# Mutations at an antibody interface with a winged helix-turn-helix protein

## The starting design

The target was a winged helix-turn-helix domain-containing protein from Eubacteriales, and the binder was an antibody Fv. All structures and binding outcomes here came from a model, and none was measured.

Target sequence: GRKIDFTNKEYDLLVYLAEHQGRVISREELLDRVWGYEYVGDCRTVDIHVRRVRKKLDEDKNSSIIETVFGVGYKLV

Starting design: VH: EVQLQQSGAEVVRSGASVKLSCTASGFTITDVAIHWVKQRPEKGLEWIGWIEGKSITLYVPKFQGKATMTADTSSNTAYLQLSSLTSEDTAVYYCNAFDIDEDTTKDYWGQGTLVTVSA VL: DIVMTQSQKFMSTSVGDRVSITCKASQNIRNNLAWYQQKPGQSPKLMIYSATSRFTGVPDRFTGSGSGTDFTLTISNMQSEDLADYFCQQYYSEPYTFGAGTKLELK

Here is the predicted structure of the unmutated complex.
């Protein structure tokens, strides 16, 4: 939303998912595209950032517009 | 001091249900994903799934219907309910919080809860 | 499901030895591999994450190596307190899966 404060990575993550709305994006792709192909990091960093974005967007709700797709990755619904 | 404290051992009858608890201290359970892991001596460790926030869950398909994960923010406690118990459910069950961030790493395990299913 | 294979179920060793425990993933998991230590009656204890990174408080004698499909945990200068079960775990893709474990024993 307009008044939600995202870190740069949180924002970039959300934008990437939104640009591919309805498509399931793997953790590997999110890491490579949001953190960069040269970033030597752990895919679990993606999970933490998704959790933080979910918390900021869906604080008062029992569900999220970001869906975890078992064995594949994440999708903006 | 950060810890996950699990409820005590259970002996329950086949066909019954049991609800295990995992209480966090030193952090808020809604800040992490709480994973549940089943351990049997000859079958090793099996990941059941995770719960994050109030009710966002992911289950390994074979545990859907068997396991139900919930959380209570007022008591800072995550729960694992196991239904329609059989001898295959006899195991130690762990709760775990495992996060790798760019500059910090956290790994916390509860002490485990033994569930014994009797005939 | 990604199968994690630890071909060595038991390893006999002595204090002071260099021990290497192997773990093979059935597909490329990049660096998304953890090593856990578990002693009887205790919960697992994280030793290595991201294949090569030592968790806080883990002694320097524990070294993780490998990427992709082939991973190794090496214990240099083996100590008696290092006698335990060691499991690898992948967290690349659900379901997260564990190796069957390698138990270190005294000769």
């Amino acid at each position: 939303g307009r008044k939600i404060d995202f870190t740069n990575k949180e924002y970039d993550l959300l934008v990437y998912l939104a640009e591919h709305q309805g498509r399931v994006i793997s953790r590997e792709e999110l890491l490579d595209r949001v953190w960069g192909y040269e970033y030597v990091g752990d895919c679990r960093t993606v999970d933490i950032h998704v959790r933080r974005v979910r918390k900021k967007l869906d604080e008062d709700k029992n569900s999220s517009i970001i869906e975890t797709v078992f064995g594949v990755g994440y999708k903006l619904v | 001091e950060v810890q996950l404290q699990q409820s005590g051992a259970e002996v329950v009858r086949s066909g019954a249900s049991v609800k295990l608890s995992c209480t966090a201290s030193g952090f808020t359970i809604t800040d992490v994903a709480i994973h549940w892991v089943k351990q049997r001596p000859e079958k090793g460790l099996e990941w059941i799934g995770w719960i994050e926030g109030k009710s966002i869950t992911l289950y390994v398909p074979k545990f859907q219907g068997k396991a139900t994960m919930t959380a209570d923010t007022s008591s800072n406690t995550a729960y694992l309910q196991l239904s329609s118990l059989t001898s295959e459910d006899t195991a130690v069950y762990y709760c775990n919080a495992f996060d790798i961030d760019e500059d910090t790493t956290k790994d916390y395990w509860g002490q485990g809860t033994l569930v014994t299913v009797s005939a | 499901d990604i199968v994690m294979t630890q071909s060595q179920k038991f390893m006999s060793t002595s204090v002071g030895d260099r021990v290497s425990i192997t773990c093979k993933a059935s597909q490329n998991i990049r660096n998304n591999l953890a090593w856990y230590q578990q002693k009887p009656g205790q919960s697992p204890k994280l030793m290595i994450y991201s294949a090569t990174s030592r968790f806080t408080g883990v002694p320097d004698r524990f070294t993780g190596s490998g990427s992709g499909t082939d991973f190794t945990l090496t214990i240099s200068n083996m100590q008696s307190e290092d006698l335990a079960d060691y499991f690898c775990q992948q967290y690349y893709s659900e379901p997260y899966t564990f190796g069957a474990g390698t138990k270190l024993e005294l000769k």

Numbering is sequential along each chain. H: and L: mark the binder's heavy and light chains, and unprefixed residues belong to the target.

Acidic heavy-chain residues faced a basic helix, forming salt bridges with R51, R52, R54 and K55. The light chain met R27, E28, D32 and the stretch from G41 to R44, while both chains packed around F70. Each mutant was built on, and compared with, the best design so far, called the working design.

## CDR-H1, CDR-H2 and the light-chain loops

The first mutant was H:E52→K/L:R30→K. H:E52 had paired with R54 and lain against R51, while L:R30 had bridged to E28 and D32. Predicted binding was far weaker, and the model could not place the antibody reliably. Putting a positive charge beside two arginines was the likelier cause, since the light-chain mutation conserved charge.

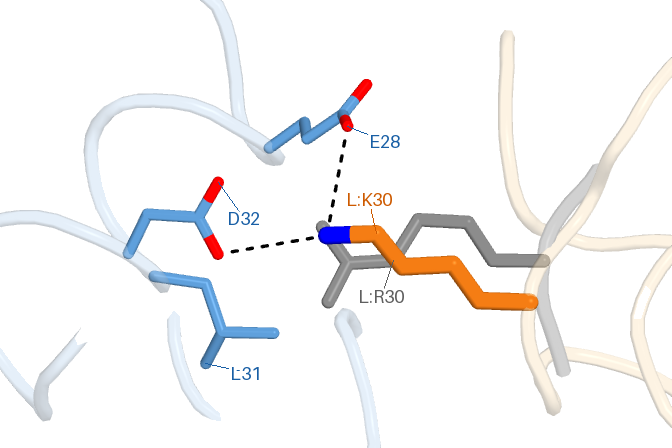
L:R30→K near E28, L31 and D32, with the old side chain gray, the new one orange and target residues blue. Only one of the repeated predictions is pictured each time, with dashes for its possible hydrogen bonds; the discussion ignores those that don't recur across predictions.

H:L58→I/L:S50→G altered a leucine resting on T68 and F70 and a serine hydrogen-bonded to D42. The pair was expected to hurt. Isoleucine kept both contacts, but glycine hardly reached D42, and H:W50 left T68. The missing hydroxyl may have contributed.

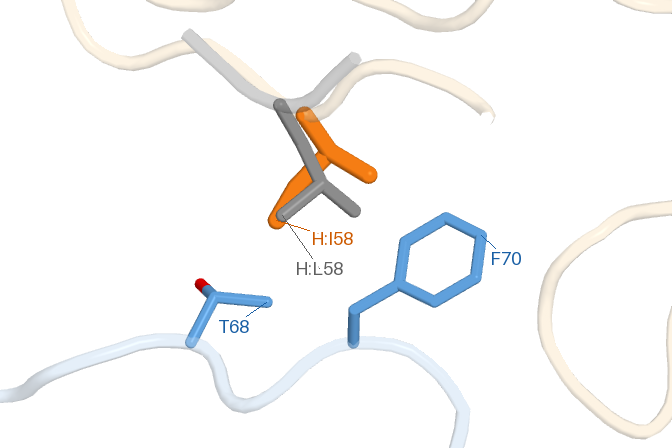
H:L58→I beside T68 and F70.

In H:D31→Q/L:Y92→K, the original residues had made a salt bridge with K55 and a hydrogen bond with E28, respectively. This mutant was predicted to bind much more tightly and became the working design. H:Q31 made a backbone hydrogen bond to R51, L:K92 lay against E28, and H:D99 gained a salt bridge with R52. Lysine plausibly suited the acidic patch, although neither mutation was tested alone.

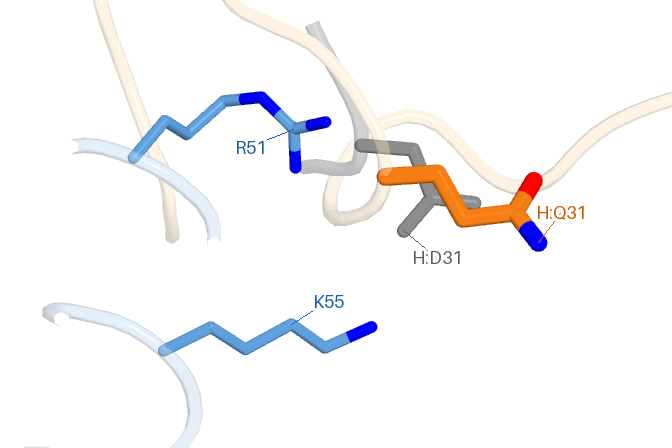
H:D31→Q near R51 and K55.

Next came L:N32→L/L:Y91→R. The asparagine had hydrogen-bonded to the C43 backbone, and the tyrosine had bonded to D42 and packed against R44. The model rated binding much less likely. Leucine touched D42 and C43 without the hydrogen bond, arginine made a backbone bond to R44, and H:D99 lost R52. Covering a polar backbone group with a nonpolar side chain may have been costly.

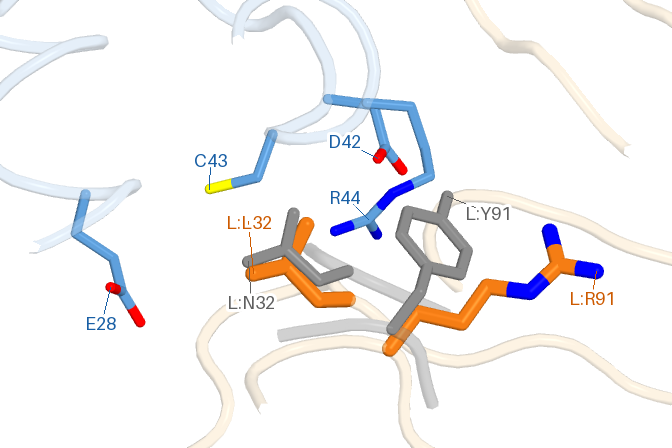
L:N32→L/L:Y91→R with E28, D42, C43 and R44.

L:N31→H/L:S50→P replaced residues that hydrogen-bonded to the V40 and G41 backbone and to D42, respectively. It was predicted to weaken binding. Histidine only grazed D42, and proline, which cannot donate a hydrogen bond, merely packed against it. New contacts from L:Y49 to D42 and R44 apparently did not compensate.

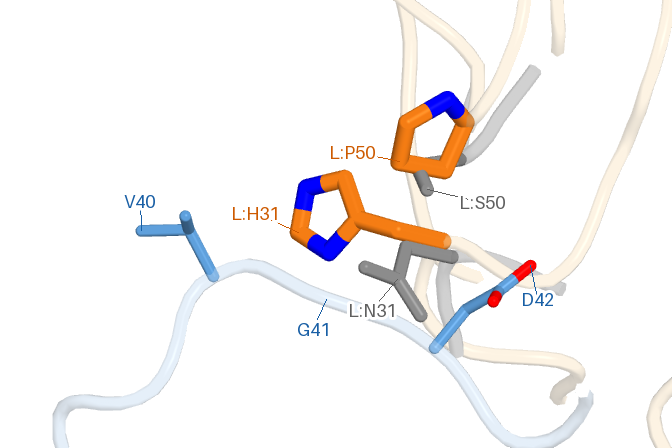
L:N31→H/L:S50→P along V40, G41 and D42.

## Contacts around N62, R44 and I48

Before H:I56→R/H:I100→M, H:I56 had only brushed N62, S63 and S64, while H:I100 had packed on I48 and bonded to R52 through its own backbone. The mutations were expected to help and were carried forward. Methionine reproduced the old contacts, whereas arginine hydrogen-bonded to the D58 and K61 backbone and lay along N62 and S63. That extra reach suggested arginine supplied the gain, though it was not isolated.

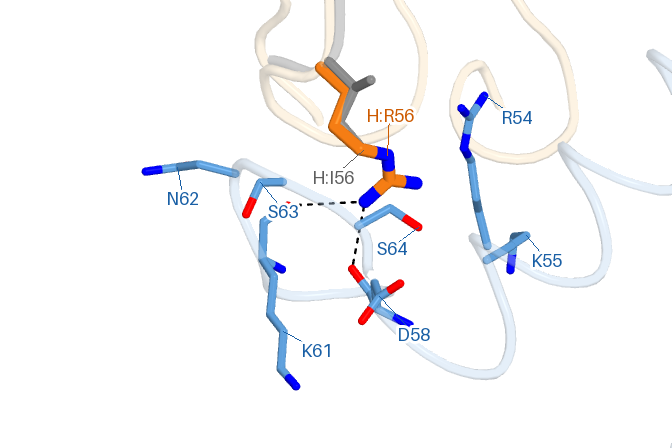
H:I56→R near D58, K61, N62 and S63.

L:E94→I/L:Y96→R changed two CDR-L3 residues. The glutamate had paired with R27, touched F70 and bonded to the G71 backbone, and the tyrosine had bonded to D47. The mutant was far less likely to bind, by the model, and no dependable complex emerged. Removing an acid and adding a base near R27 and R44 probably spoiled the charge match.

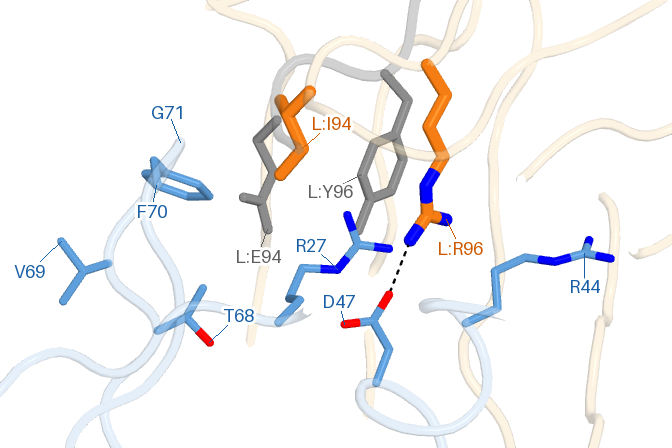
L:E94→I/L:Y96→R with R27, R44, D47, F70 and G71.

In H:S55→T/L:Y91→R, the serine had hydrogen-bonded to N62 and the tyrosine to D42 and R44. Predicted binding was essentially unchanged, and the working design stayed. Threonine kept the N62 bond, while arginine packed on R44 despite their like charges. Tolerance of arginine here pointed to L:N32→L as the main problem in the earlier pairing, although the background had since changed.

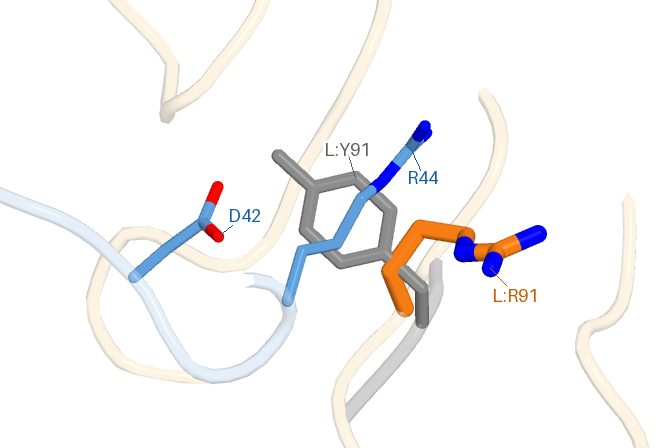
L:Y91→R beside D42 and R44.

H:M100→W/L:R30→N replaced the methionine on I48 and the arginine that touched E28 and bridged to D32. This mutant was predicted to bind more weakly. Tryptophan preserved the I48 contact and the backbone bond to R52, but asparagine scarcely reached E28. The lost salt bridge offered the simplest explanation, though a cost from tryptophan's bulk remained possible.

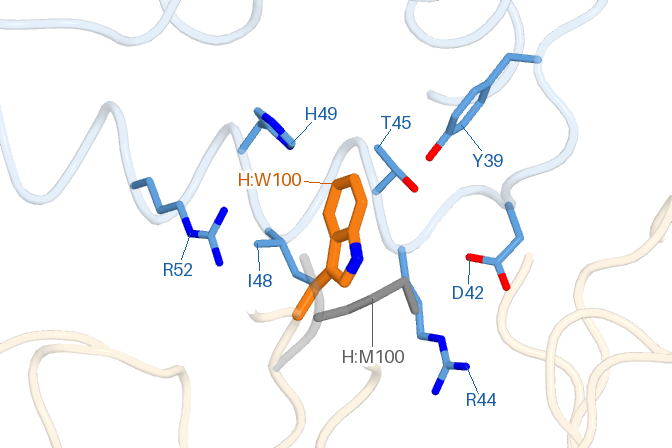
H:M100→W near R44, I48 and R52.

## The basic helix and the C43 backbone

H:D99→G/L:N32→G removed side chains that had formed salt bridges with R51 and R52 and a hydrogen bond with the C43 backbone. The model predicted far weaker binding. H:G99 only skimmed I48, L:G32 made no lasting contact, and L:Y96 lost D47. Either missing polar anchor, or the flexibility of two glycines, could have been responsible.

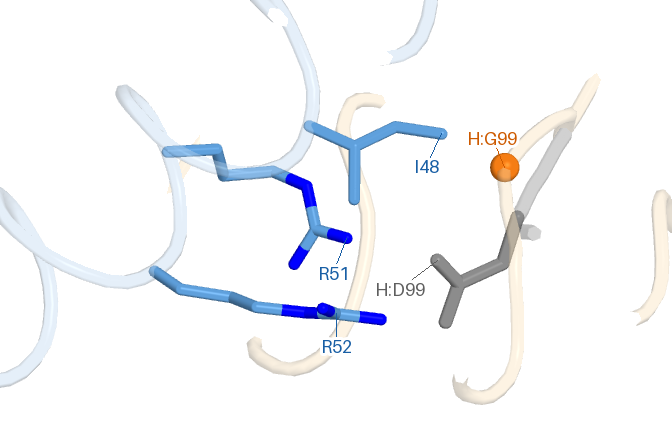
H:D99→G near I48, R51 and R52.

The mutant H:S55→D/L:N32→F altered the hydrogen-bond partners of N62 and C43. It was expected to hurt badly. Aspartate made no stable contact, and phenylalanine packed on E28, L31 and C43 without the backbone bond. H:R56 traded its backbone bonds for a salt bridge with D58. Added nonpolar contact seemed a poor substitute for the lost hydrogen bonds.

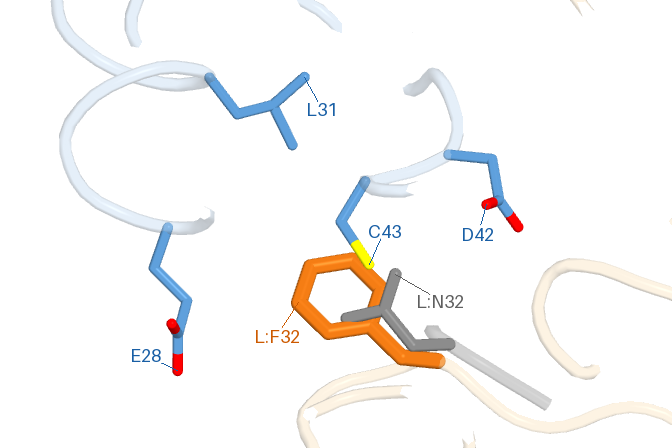
L:N32→F among E28, L31, D42 and C43.

H:E52→Q/H:D99→A neutralized two acids, the first paired with R54 and the second with R51 and R52. Binding became much less likely, by the model, which found no convincing placement. Glutamine retains the size of glutamate, so the result suggested that the helix needed negative charge, without showing which acid mattered more.

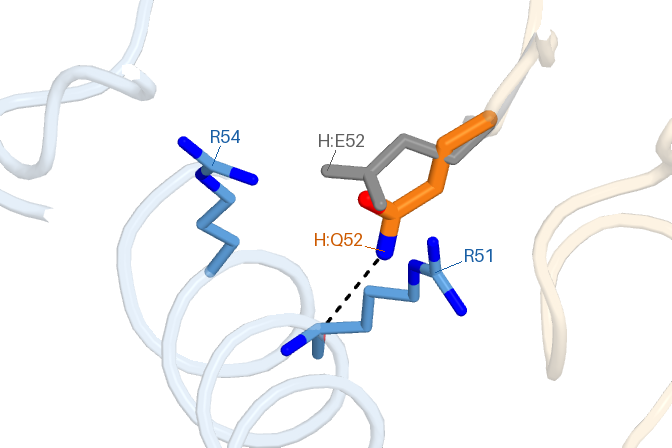
H:E52→Q beside R51 and R54.

## CDR-H3, CDR-L3 and the F70 patch

In H:F98→T/L:E94→Q, the phenylalanine had covered R44 and I48, and the glutamate had contacted R27, F70 and G71. The pair was predicted to weaken binding. Threonine barely reached either partner, while glutamine kept F70 and G71 but lost the R27 salt bridge. Both reduced packing and lost charge probably counted.

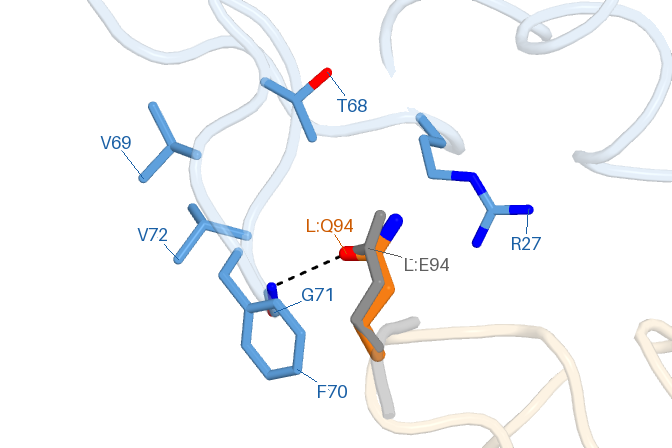
L:E94→Q near R27, F70 and G71.

H:M100→G/L:Y91→Q shortened the residue on I48 and the residue bonded to D42 and R44. The mutant was predicted to bind more tightly and became the working design. Glycine retained the backbone bond to R52, and glutamine packed on R44. Elsewhere, H:E102 gained a hydrogen bond and packing with W35, and H:R56 packed on D58. The mutated residues themselves lost contacts, so the benefit may have come from neighboring residues settling differently.

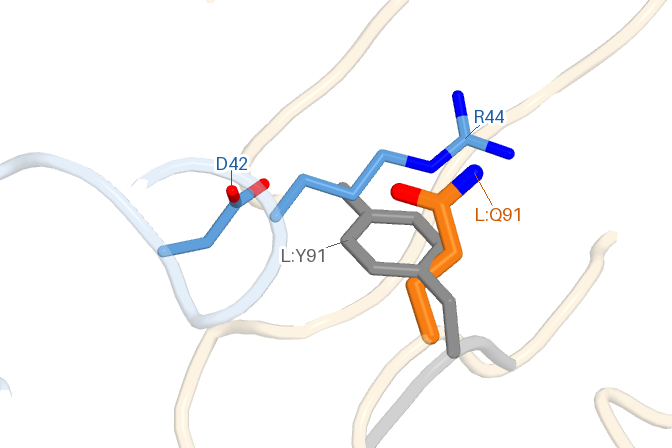
L:Y91→Q beside D42 and R44.

L:K92→H/L:E94→L replaced the lysine on E28 and the glutamate paired with R27. Much weaker binding was predicted. Histidine stayed on E28 and made a backbone bond to R27, while leucine kept F70 and a backbone bond to G71. However, the R27 salt bridge disappeared and H:E102 left W35. Poorer charge matching at both positions was a plausible cause.

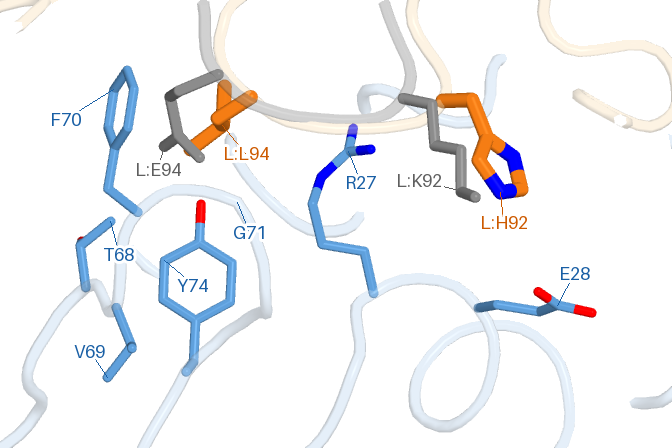
L:K92→H/L:E94→L with R27, E28, F70 and G71.

With H:S55→G/H:F98→L, the affected contacts were the N62 hydrogen bond and the packing on R44 and I48. These mutations were expected to hurt. Glycine hardly touched N62, leucine reached R44 but not I48, and H:D107 lost a salt bridge with R44. As with threonine, a smaller residue at H:98 seemed unable to span both partners.

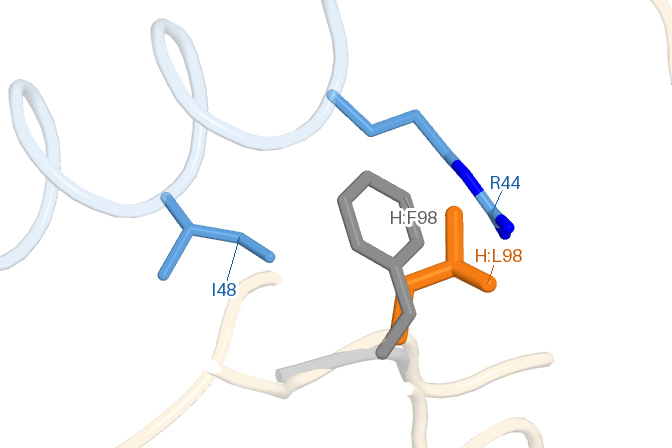
H:F98→L against R44 and I48.

H:L58→K/H:D99→L changed the leucine on T68 and F70 and the aspartate paired with R52. The model predicted a large weakening of binding. Lysine kept both contacts and added a bond to the T68 backbone, but leucine only grazed I48, and H:R56 lost contacts with D58 and N62. Losing the acid was the likelier cause, consistent with the glycine and alanine mutants, though each carried a second mutation.

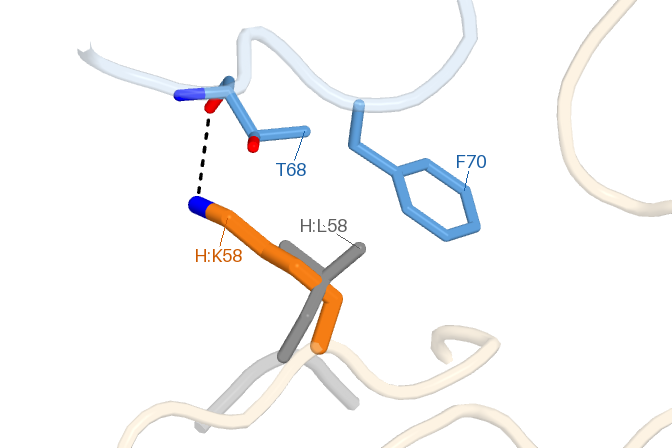
H:L58→K beside T68 and F70.

## The resulting interface

The best design carried H:D31→Q/H:I56→R/H:I100→G/L:Y91→Q/L:Y92→K. It was predicted to bind much more tightly than the starting design, with a confidently modelled interface.

Final design: VH: EVQLQQSGAEVVRSGASVKLSCTASGFTITQVAIHWVKQRPEKGLEWIGWIEGKSRTLYVPKFQGKATMTADTSSNTAYLQLSSLTSEDTAVYYCNAFDGDEDTTKDYWGQGTLVTVSA VL: DIVMTQSQKFMSTSVGDRVSITCKASQNIRNNLAWYQQKPGQSPKLMIYSATSRFTGVPDRFTGSGSGTDFTLTISNMQSEDLADYFCQQQKSEPYTFGAGTKLELK

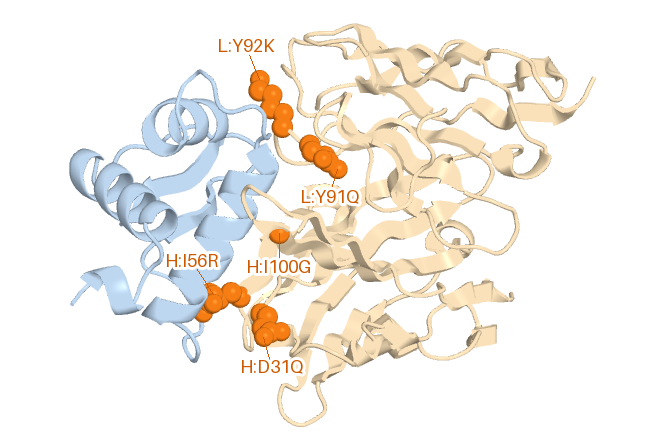
The whole final complex, with the target pale blue, the binder pale orange and side chains that differ from the start as orange spheres.

Because mutations came in pairs, preferences at single positions remained inferences. The predictions favored matched charges: acids at H:52 and H:99 facing R51, R52 and R54, glutamate at L:94 facing R27, and arginine at L:30 and lysine at L:92 facing the E28 and D32 patch.

They also favored small polar side chains at L:31, L:32 and L:50 for the stretch from V40 to C43, a hydroxyl at H:55 for N62, and arginine at H:56 for the D58 and K61 backbone. Phenylalanine at H:98 suited R44 and I48, leucine at H:58 suited T68 and F70, and tyrosine at L:96 supplied a bond to D47. H:100 and L:91 accepted varied side chains and did not need bulk. By these predictions, the changes to avoid were neutralizing or reversing the three key acids, shrinking H:F98, and replacing the hydrogen-bonding residues along V40 to C43 with glycine or nonpolar side chains.